Interface mutations in a minibinder against an SRPBCC domain-containing protein

The binder covers the N-terminal strand of an SRPBCC domain-containing protein from Pseudomonadota, along with parts of a neighboring strand and helix. All structures and outcomes here are predictions, with no affinity measurements behind them.

Target sequence: MAQFRSIFTIEASPTRVWDVLTDFGRYTEWNPLFQSAEGSLTSSSRVRLTHKPPFGRSIKLRGRIVRLEPERELILRTGSALPGLYRSETGFRLEAAEGVVRLHHHESFGGLAMGIVAGANGIKMQEGCYALNLAIKRRSEDQCWKSWPRARG

Starting binder, 85 residues: MPETKTVTIPAGDSTKTVEFDGHTITVTARDGILRVSVKNMVLMSRIEDFPPGPEGAPVDLPPIKTVAYDPDTDEVTVTLRREED

Predicted structure:
């Protein structure tokens, strides 16, 4: 089991950051780690992800939303179709602090194919997670995003 | 062994390795990025995203307790705390 943690400061409202994180249908436009995402925004609903870290191999994951607290916390637990091959937990927690959001991002991952998906010592996953955090920050802070058509809604 | 330990490094291109609570912990600052490694886990964040001390920002990644960045001295401080497994 390998673990990644980060804290990023985002100069945007919790509502805006939450909208970026939960607009699964638009992940294909900006998300450098999850090339696509499908699912209903409902606790325990099923999700499907296409996961591809930079320089890593693409893998399709399926799972569930295991925590959904609007504007506070989103946790996805996913895995490969073959149990034991690859599993992951992706979590985001929004901490409002003095006009900004501190985005706490965690990834826990493991399984027999972990080295192929995440690289030796998880280095590909680390780079992918860092890139994801930057992309979330940039999209959340973009004042023009509300004028763009939503893919899912 | 003290119950807490602090590790302070310059925010520019520096690294420090310490032993704490049976773990080897490496704190690295490079290109504005803080990386703290211990065993099978890593904290990786922008140094500028951490508030100054003494409290800094809490990090839920034992044994790492908090991280702070002091822009006046250009130093990052990682506070470690012993926890029972």
């Amino acid at each position: 089991m390998a673990q990644f943690r980060s804290i990023f400061t985002i100069e945007a409202s919790p509502t805006r950051v939450w909208d970026v994180l939960t607009d699964f249908g638009r992940y294909t436009e900006w998300n450098p780690l999850f090339q696509s995402a499908e699912g209903s925004l409902t606790s325990s609903s099923r999700v499907r992800l296409t996961h591809k870290p930079p320089f890593g191999r693409s893998i399709k994951l399926r799972g569930r939303i295991v925590r959904l607290e609007p504007e506070r916390e989103l946790i996805l637990r996913t895995g490969s179709a073959l149990p034991g091959l690859y599993r992951s937990e992706t979590g985001f927690r929004l901490e409002a602090a003095e006009g900004v959001v501190r985005l706490h991002h965690h990834e826990s991952f493991g399984g027999l194919a972990m080295g192929i998906v995440a690289g030796a010592n998880g280095i590909k996953m680390q780079e992918g997670c860092y890139a994801l955090n930057l992309a979330i920050k940039r999209r959340s802070e973009d004042q023009c995003w509300k004028s763009w058509p939503r893919a899912r809604g | 062994m003290p119950e807490t330990k602090t590790v302070t490094i310059p925010a520019g291109d520096s690294t420090k390795t310490v032993e704490f609570d049976g773990h080897t912990i490496t704190v690295t600052a490079r290109d504005g990025i803080l990386r703290v490694s211990v065993k099978n886990m890593v904290l990786m964040s922008r140094i500028e995203d951490f508030p100054p001390g003494p409290e800094g920002a809490p990090v839920d990644l034992p044994p790492i307790k908090t991280v702070a960045y002091d822009p006046d001295t250009d130093e990052v401080t990682v506070t470690l705390r012993r926890e029972e497994d």

The binder's fifth strand, including Val42 and Met44, pairs with the target backbone at Gln3 and Arg5. Each variant is compared with the template, the best design so far, and mutations are always in the binder.

Asn40 to Gly and Leu61 to Asp, in loops, with Met41 to Asp in the fifth strand, rank lower. Gly40 loses hydrogen bonds to target Met1 and Gln3, while Asp41 still touches Gln3. Asp61 gains a salt bridge to target Arg5, apparently too little compensation.

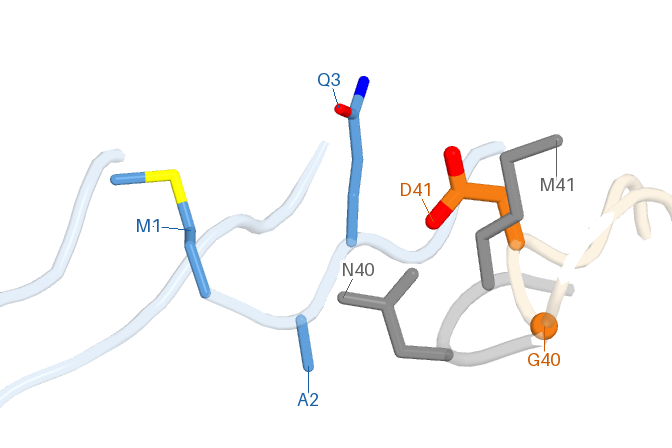
Asn40 to Gly and Met41 to Asp near target Met1, Ala2 and Gln3, with old side chains gray, new ones orange and target residues blue. Throughout, dashed lines are the polar contacts of just the one model drawn; the text counts only contacts that most of the models share.

Arg35 to Leu in the fourth strand, with Val42 to Pro and Arg46 to Asp in the fifth, is predicted to be very damaging. No reliable complex emerges. Proline lacks the amide hydrogen used in strand pairing, and Asp may be too short to replace Arg46 against target Phe8 and Tyr130.

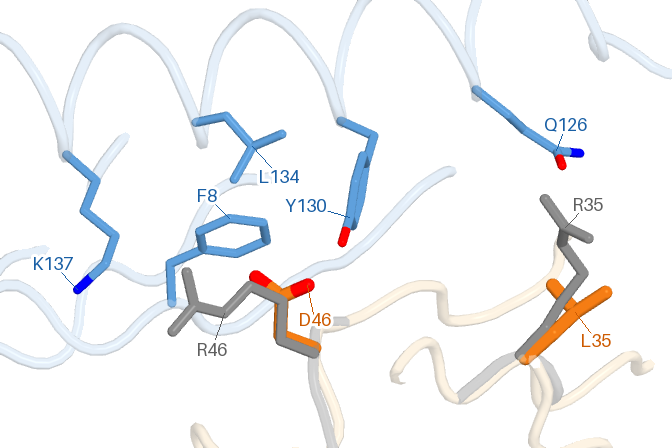
Arg46 to Asp and Arg35 to Leu, overlaid on the earlier pose, with target Phe8, Gln126, Tyr130 and Lys137.

Leu43 to Arg with Arg46 to Gly, both in the pairing strand, ranks far lower. The binder's placement becomes uncertain. Leu43 lies against target Arg5, which might repel another arginine, and Gly46 has no side chain to pack.

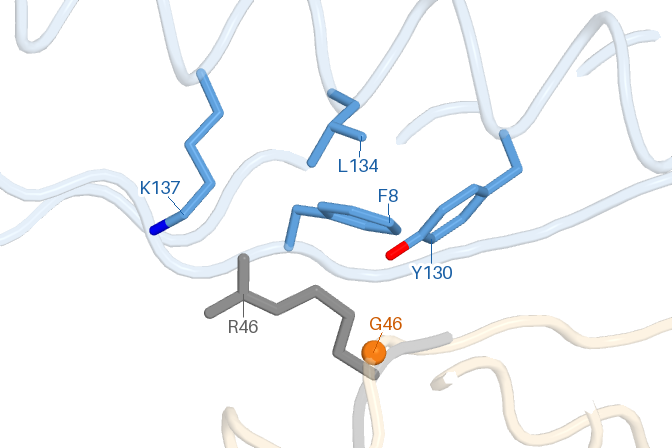
Arg46 to Gly beside target Phe8, Tyr130, Leu134 and Lys137.

Combining Asn40 to Gly, Leu43 to Asp and Leu61 to Met is computed to be highly unfavorable. The model finds no dependable arrangement. Both leucines rest on target Arg5 in the template, and an opposite charge at position 43 does not rescue this combination.

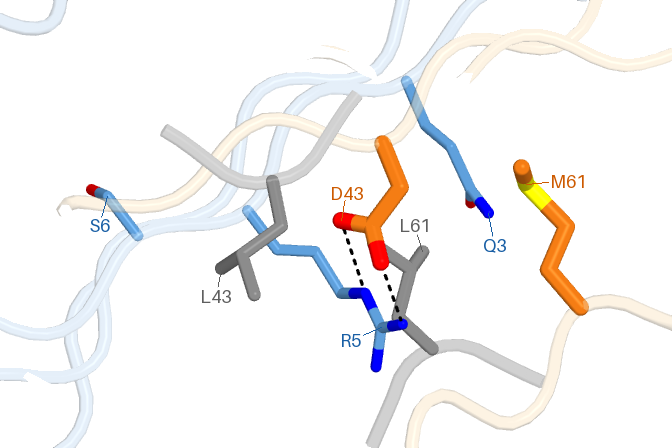
Leu43 to Asp and Leu61 to Met near target Gln3, Arg5 and Ser6.

Val27 to Ile in the third strand, with Pro58 to Gln in a loop, is predicted to be helpful and gives the new template. Position 27 stays off the interface and position 58 only grazes target Ile7 and His104, so contacts do not explain the gain.

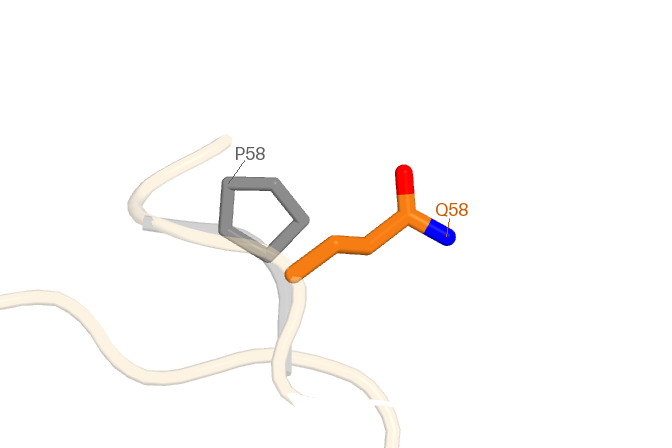
Pro58 to Gln, with no target residue near enough to draw.

Met41 to Ala, Ser45 to Ile and Leu61 to Asp together are predicted to diminish binding. In the pairing strand, Ile45 trades a hydrogen bond to the backbone of target Ile7 for packing, and Ala41 scarcely reaches target Gln3. These losses may outweigh the gains, including Asp61's salt bridge to target Arg5.

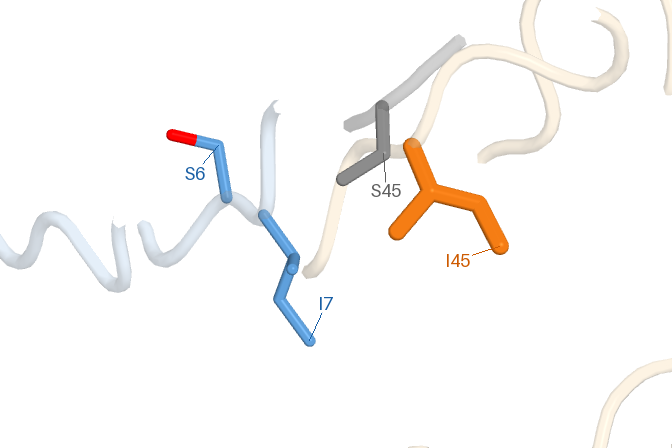
Ser45 to Ile beside target Ser6 and Ile7.

Val42 to Thr, Arg46 to Tyr and the loop mutation Pro51 to Gln rank much lower. The complex is no longer well defined. Thr puts a hydroxyl where Val meets target Phe4 and Gln126, and Gln replaces a ring resting on target Arg102, but no single cause can be identified.

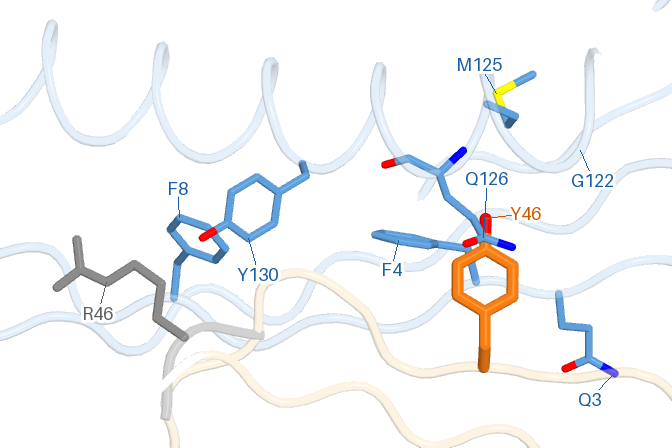
Arg46 to Tyr, superimposed on the earlier pose, with target residues including Phe8, Gln126 and Tyr130.

Leu43 to Phe alone is predicted to boost binding and is carried forward. Where Leu touches only target Arg5, Phe also reaches Ser6 and Ile7. The broader ring probably covers this strand better, consistent with the poor showing of variants with charged residues here.

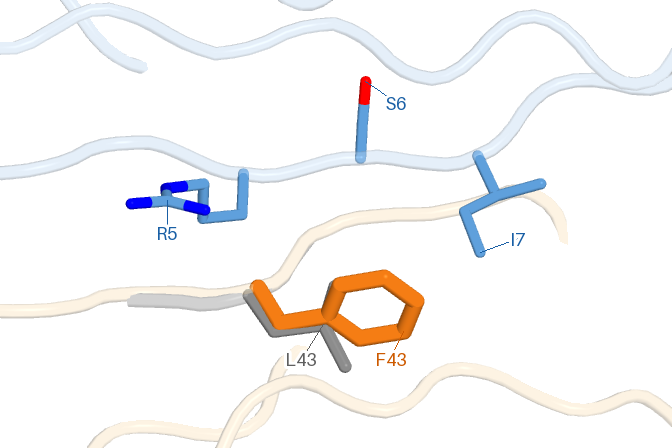
Leu43 to Phe alongside target Arg5, Ser6 and Ile7.

Arg46 to Gln with Leu61 to Phe is predicted to be very harmful. Gln46 keeps contact with target Phe8 but leaves Lys137, so relieving that like-charge pairing is not enough. Phe61 sits on target Arg5 while binder Phe43 loses it, suggesting that the rings compete.

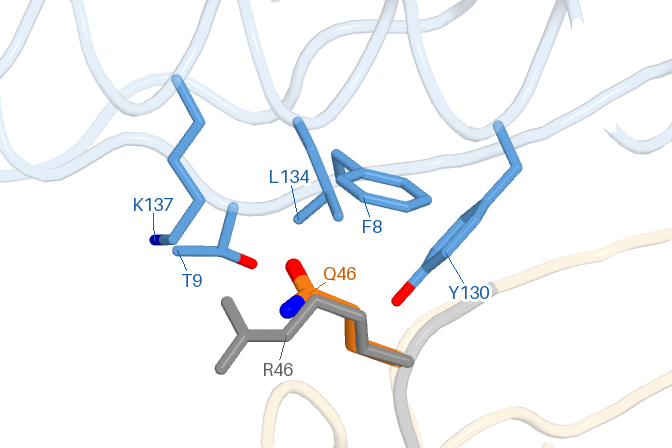
Arg46 to Gln near target Phe8, Thr9, Tyr130 and Lys137.

Asn40 to Met, Met41 to Leu and the loop mutation Ala57 to Tyr are computed to be favorable, and all enter the template. Met40 shifts from target Met1 to Ala2, keeping its backbone bond to Gln3, which Leu41 also touches. Whereas Ala57 only brushes target Arg102, Tyr57 packs on target Ile7 and His104 and hydrogen-bonds to the latter. That added reach is a plausible, though unisolated, contributor.

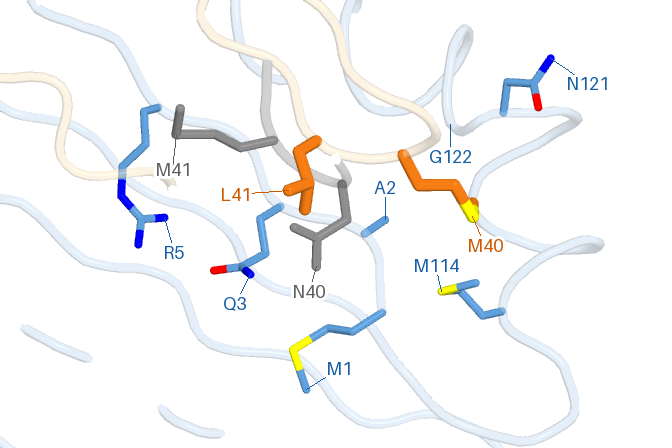
Asn40 to Met and Met41 to Leu with target residues including Met1, Ala2, Gln3 and Arg5.

Met40 to Glu with Leu61 to Met ranks far lower. Glu40 adds a hydrogen bond to the backbone of target Ala2, but Met61 loses target Gln3 and binder Phe43 loses target Arg5. The cost of partly burying a charge may also contribute.

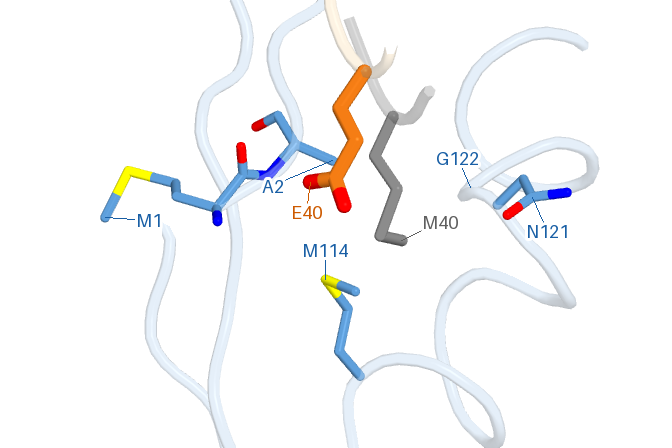
Met40 to Glu near target Met1, Ala2 and Met114.

Pro51 to Val is computed to be unfavorable. Val does not keep proline's contact with target Ile7, and hydrogen bonds from binder Asp49 to target Thr9 and binder Tyr57 to target His104 are lost. The rigid proline probably holds this loop in shape.

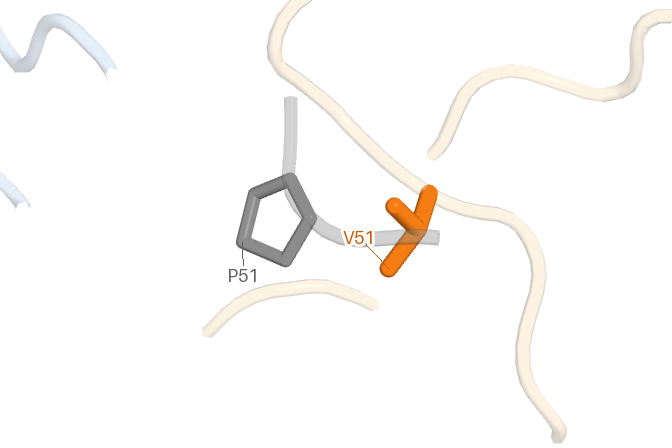
Pro51 to Val, with the old binder overlaid on the new pose and no target residue close enough to draw.

Arg35 to Ile is predicted to diminish binding sharply. Both side chains only skim target Gln126, so direct contact does not explain the drop. Binder Val42 loses Gln126 and binder Ser45 loses its bond to target Ile7, hinting at an indirect effect on the pairing strand.

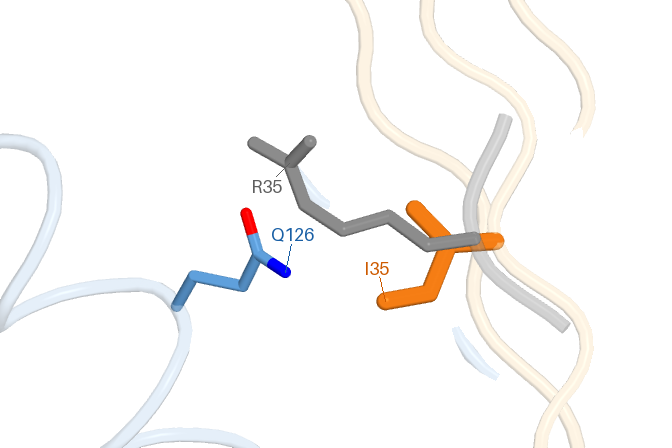
Arg35 to Ile beside target Gln126.

Pro51 to Trp is predicted to be severely damaging. The binder has no trustworthy docked position. As with Val, the proline ring against target Ile7 is gone, and the bulky indole may fit poorly as well.

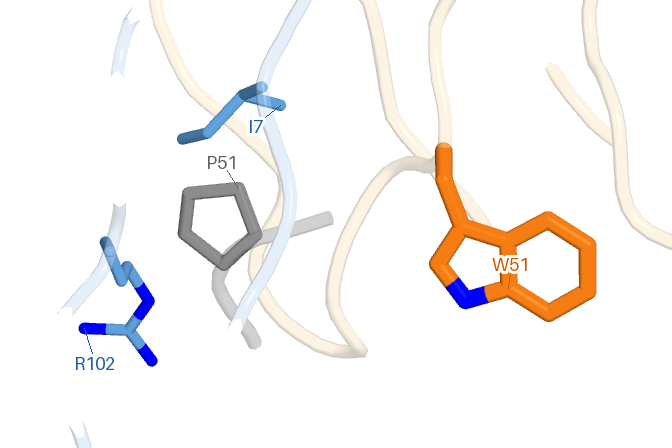
Pro51 to Trp, placed on the earlier pose, near target Ile7 and Arg102.

Leu41 to Ala with Leu61 to Asp is predicted to be tolerated, ranking about level with the template, which is retained. Both positions give up packing on target Gln3, which Asp61's salt bridge to target Arg5 may offset. None of the Asp61 variants comes out ahead.

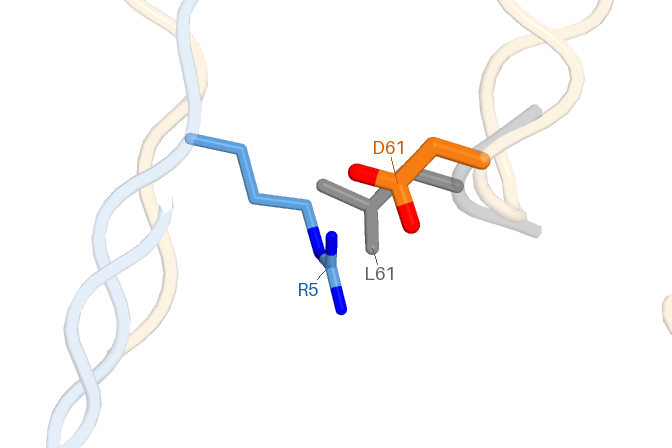
Leu61 to Asp beside target Arg5, with the old binder overlaid on the new pose.

Met40 to Gly with Tyr57 to Ala is computed to be strongly unfavorable. Gly40 keeps its backbone bond to target Gln3 but leaves Ala2, and Ala57 loses target Ile7 and His104. Stripping side chains from both ends of the interface probably explains the fall, though their shares are unknown.

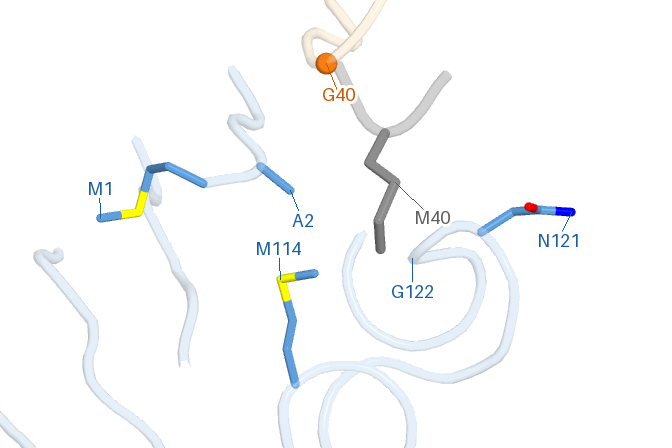
Met40 to Gly near target Met1, Ala2 and Met114.

Arg46 to Tyr with Tyr57 to Trp ranks much lower. Tyr46 packs on target Phe8 and Tyr130, although Arg46 hardly touches the target in this template. Trp57 keeps target Ile7 but exchanges His104 for Arg102, losing the hydrogen bond. Added aromatic bulk seems a poor substitute for the original residues.

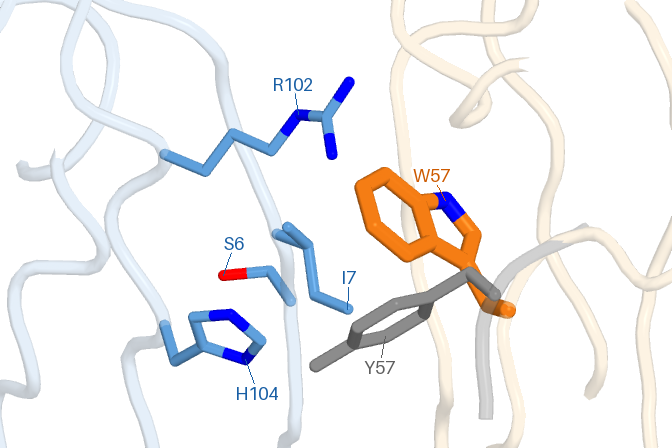
Tyr57 to Trp near target Ser6, Ile7, Arg102 and His104.

The best design carries Val27 to Ile, Asn40 to Met, Met41 to Leu, Leu43 to Phe, Ala57 to Tyr and Pro58 to Gln. It ranks far higher than the start, with a confidently predicted interface.

Final binder: MPETKTVTIPAGDSTKTVEFDGHTITITARDGILRVSVKMLVFMSRIEDFPPGPEGYQVDLPPIKTVAYDPDTDEVTVTLRREED

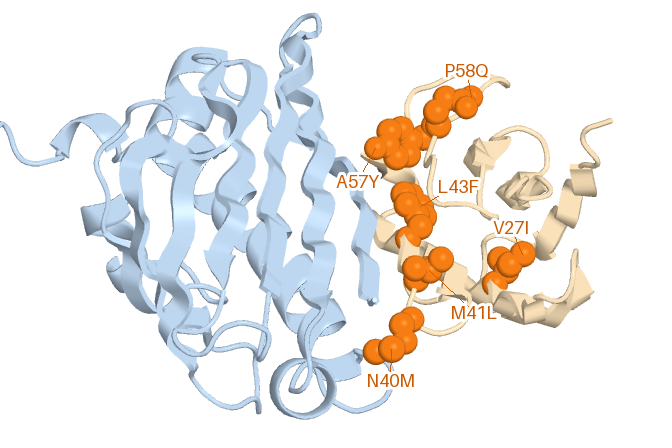
The final complex, with the target pale blue, the binder pale orange and side chains that differ from the start as orange spheres.

Against this target, the predictions favor a binder strand that pairs with target Gln3 through Ile7, using Met40, Val42, Met44 and the small, polar Ser45. They favor aromatic Phe43 over target Arg5 and Ser6, with binder Val59 and Leu61 nearby, and hydrophobic Ile33 and Met44 against target Tyr130. At the far end, they favor rigid Pro51 on target Ile7, Asp49 bonding to target Thr9, and a ring with a hydroxyl, Tyr57, at target His104.

The predictions argue against replacing binder Pro51 or Arg35, each costly alone. With less certainty, since these changes come only in combinations, they disfavor replacing Arg46, placing proline in the pairing strand, charge at position 43, and Gly or Glu at position 40. An acidic partner for target Arg5 brings no predicted net gain in the variants tried.